# Designing a minibinder against a bacterial nucleotide hydrolase

Our target is a putative bacterial 2'-deoxynucleoside 5'-phosphate N-hydrolase 1.

Target sequence: MEERTNIYFAGSIRGGRKDVELYSRIIGRLKRYGDVLTEHVGDYSLSVEGQKQLPDRYICQRDLQWLRSSQLVVAEVTVPSLGVGYEIAAAVERKIPVIALFRTTEGTQLSAMVRGSDGIFVFDYSDIDVALSNLDYIMEEGSWKRM

Starting binder: MKKYDYKGLKKAKDKKEIIEIAEKLIENQDKSNAINLIVAMIIDAILEYKGLKKEDKEKLKKLKPSEFKPLTEEEAEEKIKEVVKLIKEVLKEE

Predicted structure:
Amino acid sequence: MEERTNIYFAGSIRGGRKDVELYSRIIGRLKRYGDVLTEHVGDYSLSVEGQKQLPDRYICQRDLQWLRSSQLVVAEVTVPSLGVGYEIAAAVERKIPVIALFRTTEGTQLSAMVRGSDGIFVFDYSDIDVALSNLDYIMEEGSWKRM
Amino acid sequence: MKKYDYKGLKKAKDKKEIIEIAEKLIENQDKSNAINLIVAMIIDAILEYKGLKKEDKEKLKKLKPSEFKPLTEEEAEEKIKEVVKLIKEVLKEE
């Protein structure tokens, strides 16, 4: 019996509405291939406004439990985030495959702690459609299972 | 006008366009520690091109990565050179 793939998406809430719209597009694509446990990150009102009423301990424990139950982590890492970095490190330590998407158009550099990690597969992109097409290949071909 | 991605590579009209798109895909990822995945993607797309000889398909299949461990910078450079050379050899005009 095959189980549904649980996917954990990580993205910074500090980037504003344009980044959340990009996250929504990534999450929408990933939903073709599995259940995205963190889909609220792609909705500005759910990620920014809806989480303010919850205790920090609850959010942390919930997200870590979702992470533990995931077979794949996909992170958008363009906007620096301590939370995203923490989630990625937790996934690497648990041997959960991590795909990191880095947008090269911002003129910034990705931390060596992410780009240099053997546990993180970094894909650079300038056009989100290219990143989505690459994700389609990775998910359809099943290469993420061999990471 | 044209997309430099996996789908665009599969829709390429001729060998010259295939080489152009493949090189651009590699160029966009040359600092990525996931270059083996990009190479595998490119090889799979090229293998769908109906103009390939059987021996050329076998050469491409042998070059396709079977493991997706991240590469060092030096390993990635060598892989890129090897892949680009083979792509140009199997797709050169007759």

Every structure and binding effect we discuss is predicted by computation, and none has been measured.

## Trial 1: A34N

We begin with A34N, in a binder loop where alanine rests against the target's F121 and F123. In silico, the variant badly underperforms the starting design, which remains our baseline. No reliable pose emerges, so we can only suspect that a larger, polar side chain fits poorly beside those rings.

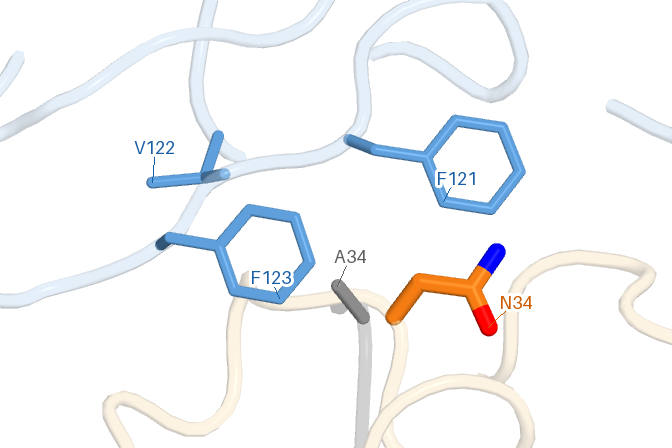
A34N laid onto the earlier design's pose, with the old side chain gray, the new one orange, and target residues F121, V122 and F123 blue. Here and below, any dashes link polar atoms that lie close in one sampled model; the text follows the consensus of the predictions, so the two can differ.

## Trial 2: A34P

Now take the same alanine, beside the same phenylalanines, and try A34P. This also underperforms by a wide computed margin. The binder again cannot be placed with confidence, perhaps because proline restricts the shapes this loop can take.

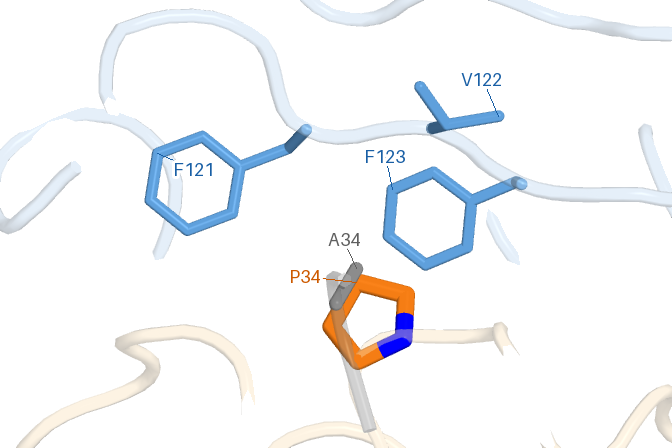
A34P with target residues F121, V122 and F123.

## Trial 3: Q29N

In binder helix 2, Q29 touches the target's D124 and hydrogen bonds to its backbone. Q29N shortens it by one carbon. The variant outperforms in silico and becomes the baseline. N29 makes no lasting target contact, while binder D5 gains a hydrogen bond to target S133. The binder may settle differently, but the contacts offer no clear explanation.

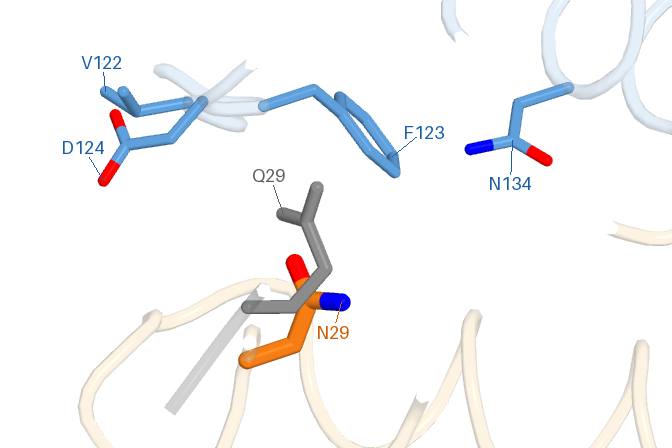
Q29N with target residues V122, F123, D124 and N134.

## Trial 4: E67W

E67W replaces a binder loop glutamate that has no steady partner on the target. It outperforms the baseline in silico, and we carry it forward.

W67 lies against the target's F121, I138, W144 and M147 and hydrogen bonds to E141 and S143. Binder L37 and A40 also gain packing against target Y137, although binder D5, S32 and N33 lose hydrogen bonds. Covering a hydrophobic patch with a large ring probably outweighs those losses.

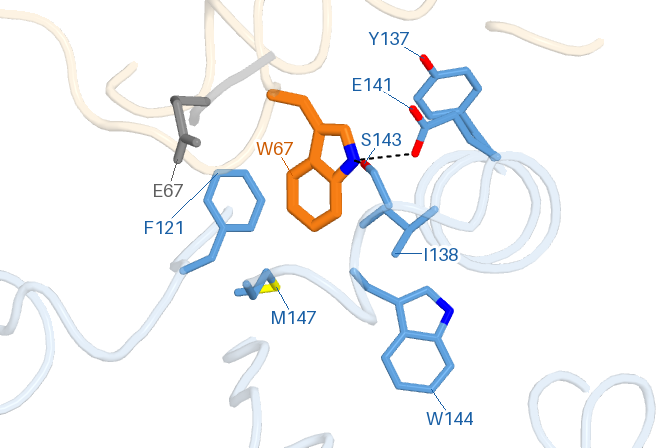
E67W, with the old binder laid onto the new pose, among target residues including F121, I138, W144 and M147.

## Trial 5: K64E

The binder's loop residue K64 forms a salt bridge with target E141, and K64E reverses its charge. In silico, it underperforms severely. There is no dependable pose, but repulsion between the glutamates is a reasonable guess.

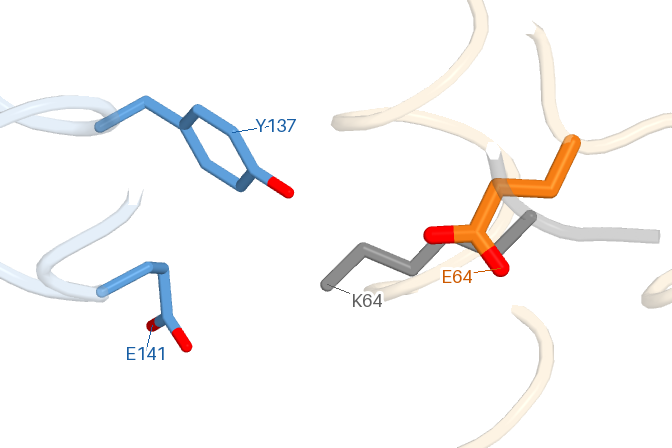
K64E with target residues Y137 and E141.

## Trial 6: D5R

Near the binder's N-terminus, loop residue D5 leans on target S133. What does D5R do? It underperforms heavily in the computation. The pose becomes uncertain, and we can only infer that a long, positive side chain is unwelcome here.

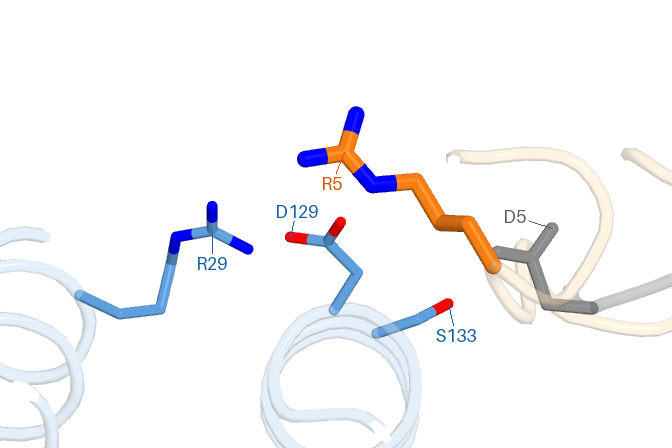
D5R with target residues R29, D129 and S133.

## Trial 7: D44E

In binder helix 3, D44 touches and hydrogen bonds to target Y137, close to the like charge of E141. D44E adds one carbon. The variant greatly underperforms in silico. E44 still touches Y137 but loses the hydrogen bond, which suggests that aspartate's shorter reach matters.

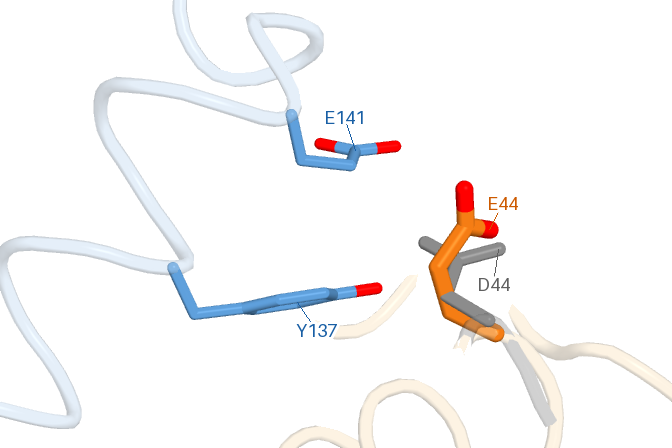
D44E with target residues Y137 and E141.

## Trial 8: A34N

We return to A34N, on a baseline where the alanine only grazes the target's F121, V122 and F123. The computed result is roughly a tie, so the baseline stands. N34 rests on F123 and hydrogen bonds to the backbone of D124. Compare this with trial 1: Q29N and E67W seem to have made room for a substitution that was costly before.

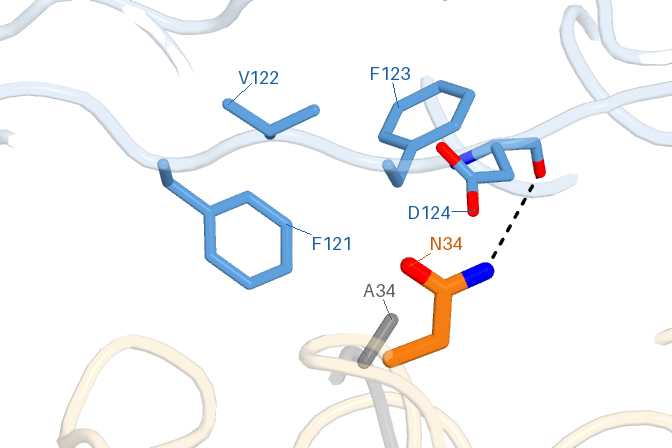
A34N with target residues F121, V122, F123 and D124.

## Trial 9: K2I, D5S, A34N and K92E

Four binder loop substitutions arrive together: K2I, D5S, A34N and K92E. Neither lysine has a steady target contact, D5 touches S133, and A34 brushes the strand from F121 to F123. The combination outperforms in silico, and all four enter the baseline.

I2 now meets the target's D129 and V130, S5 touches V130, and N34 hydrogen bonds to the D124 backbone. E92 finds no partner. Binder K7 gains a backbone hydrogen bond with target S133 and is no longer near the positive target R29. A better-seated N-terminus may help, but we cannot credit any single substitution.

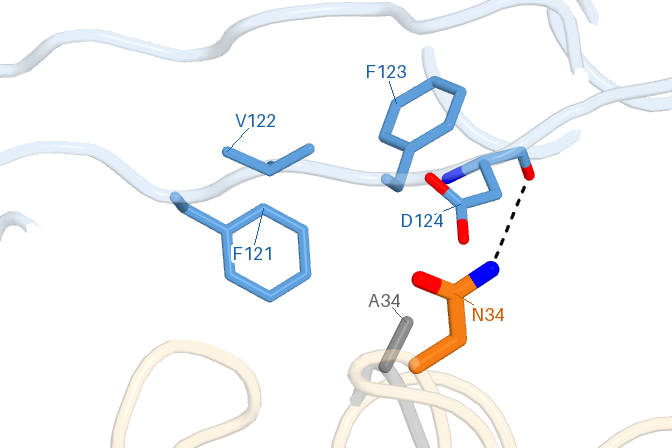
A34N, one of this trial's substitutions, with target residues F121 through D124.

## Trial 10: K64F

K64F puts an aromatic ring in place of the lysine paired with target E141. It underperforms the baseline by a long way in silico. F64 only skims the target's Y137 and E141, and binder K7 ends up near the like charges of target R29 and R32. Losing the salt bridge may let the binder shift.

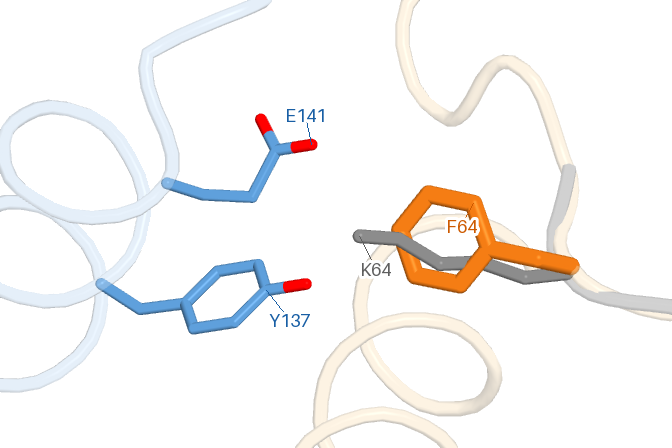
K64F with target residues Y137 and E141.

## Trial 11: L37I, M41F, D44E and K64W

Here L37I, M41F and D44E in binder helix 3 accompany K64W. In the baseline, L37 contacts the target's F121, Y137 and I138, and M41 contacts N134 and Y137. D44 hydrogen bonds to Y137, and K64 pairs with E141.

In silico, the set underperforms sharply. It yields no trustworthy pose. D44E and replacing K64 have each been costly alone, so we cannot judge L37I or M41F.

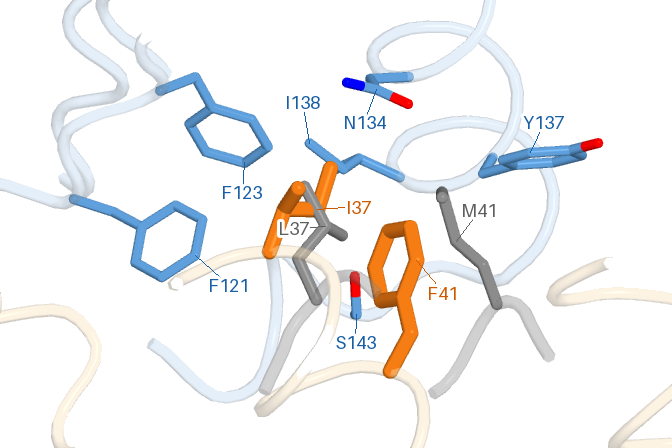
L37I and M41F with target residues including F121, F123, N134, Y137 and I138.

## Trial 12: A40V

A40, in binder helix 3, sits against target Y137 and makes a backbone hydrogen bond to it. A40V performs about level with the baseline in silico and is not kept. Valine preserves both interactions, so there seems to be room for modest bulk. Notice that binder K64 loses its salt bridge at no evident cost, so that bridge may be only part of the lysine's value.

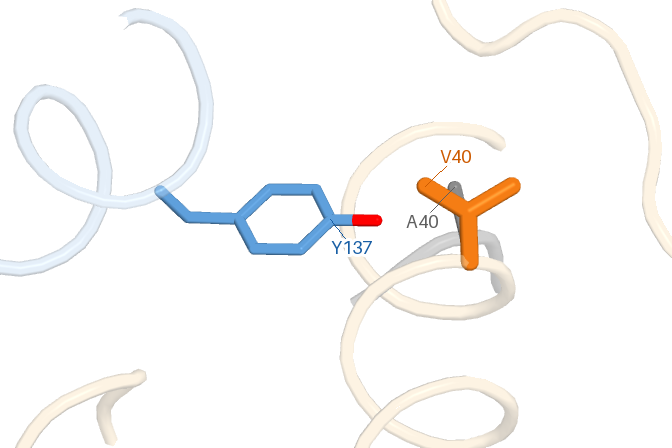
A40V with target residue Y137.

## Trial 13: K54P

K54P places proline in binder helix 4, where the lysine has no regular contact with the target. The variant outperforms in silico and becomes our baseline. P54 has no target partner either, and binder I2 loses touch with target V130. The contacts do not explain the gain, though proline might steady the binder's local shape.

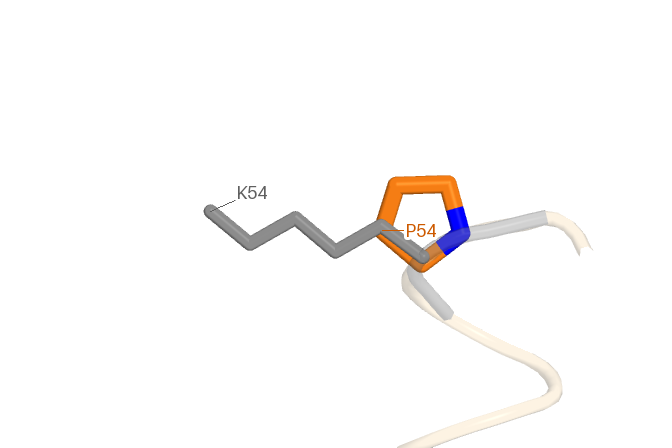
K54P, with no target residue close enough to be drawn.

## Trial 14: A40K

Back at the alanine beside target Y137, A40K introduces a long, charged side chain. It strongly underperforms in silico. K40 keeps the backbone hydrogen bond and even forms a salt bridge with target E141, but binder S5 and Y6 lose their hydrogen bonds to target S133. Accommodating lysine may pull the N-terminal region out of place.

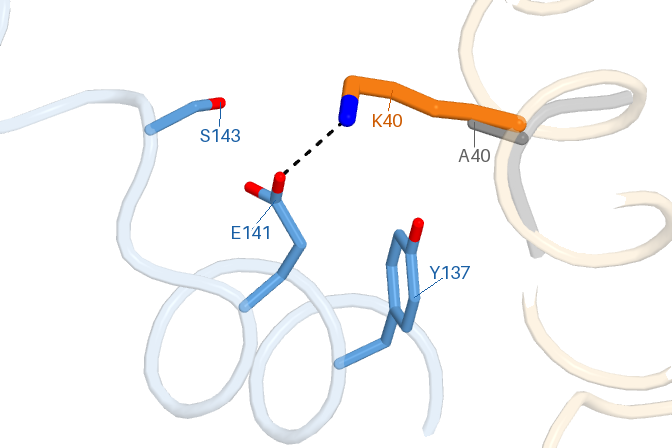
A40K with target residues Y137, E141 and S143.

## Trial 15: K64A

K64A trims the binder's partner for target E141 to a methyl group. The computation has it underperforming by a large margin. A64 makes no steady contact, and binder S5 and Y6 let go of target S133. Since glutamate, phenylalanine and alanine all fare poorly, a long, positive side chain here probably helps orient the binder.

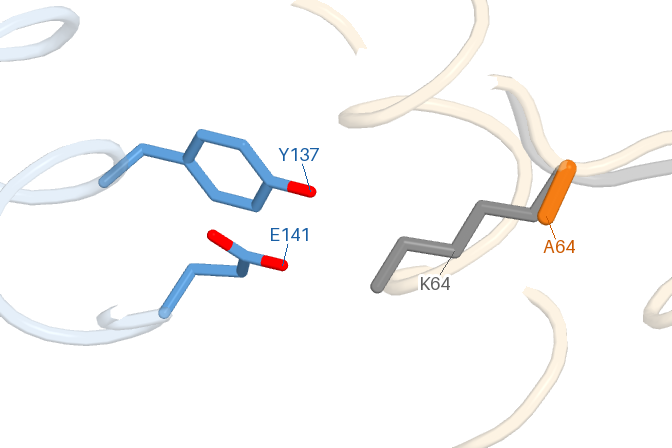
K64A with target residues Y137 and E141.

## Trial 16: S5K

Binder S5 now touches target V130 and hydrogen bonds to S133. With S5K, the design substantially underperforms in silico. K5 finds no stable partner, binder I2 leaves target D129, and binder Y6 loses backbone hydrogen bonds to S133 and N134. As with arginine, length, positive charge or both may be responsible.

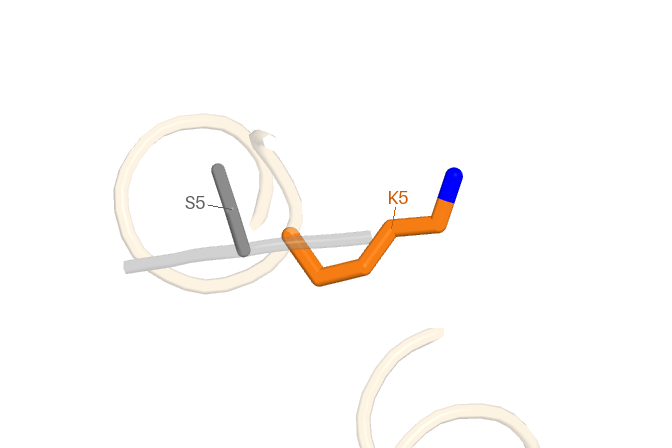
S5K, with the old binder laid onto the new pose and no target residue near enough to be drawn.

## What this target wants from a binder

The best design comes from trial 13 and carries K2I, D5S, Q29N, A34N, K54P, E67W and K92E. It far outperforms the start in silico, with a confidently predicted interface.

Final binder: MIKYSYKGLKKAKDKKEIIEIAEKLIENNDKSNNINLIVAMIIDAILEYKGLKPEDKEKLKKLKPSWFKPLTEEEAEEKIKEVVKLIKEVLEEE

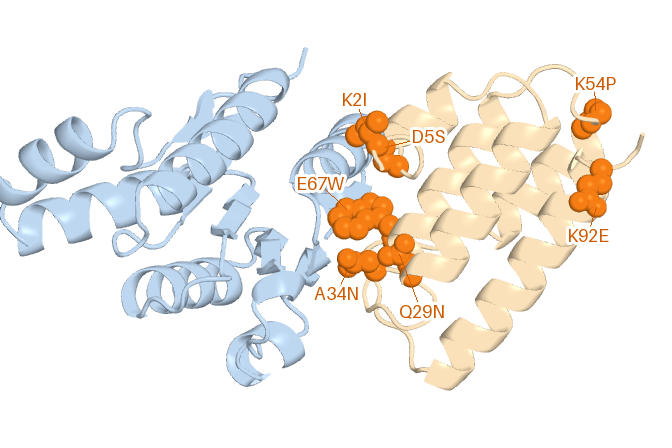
The final complex, with the target pale blue, the binder pale orange, and side chains that differ from the start as orange spheres.

So what do the predictions favor? First, they favor hydrophobic cover for the target's F121, F123, I138, W144 and M147, supplied by a large aromatic at binder position 67 together with L37 and F68.

Second, they favor a close fit around target Y137, which binder Y6, A40, M41 and D44 surround. Position 40 does best small, position 44 prefers aspartate to glutamate, and position 64 wants lysine facing target E141.

Third, they favor compact polar residues at the edges: binder S5 against target S133, and N34 against the backbone of V122 and D124. Those arrive as part of a group, and N34 is tolerated only after other substitutions.

The predictions argue against long, positive side chains at binder positions 5 and 40, against replacing K64 and, at least in the starting design, against proline at 34. They also suggest judging each new contact by what it displaces elsewhere on the interface.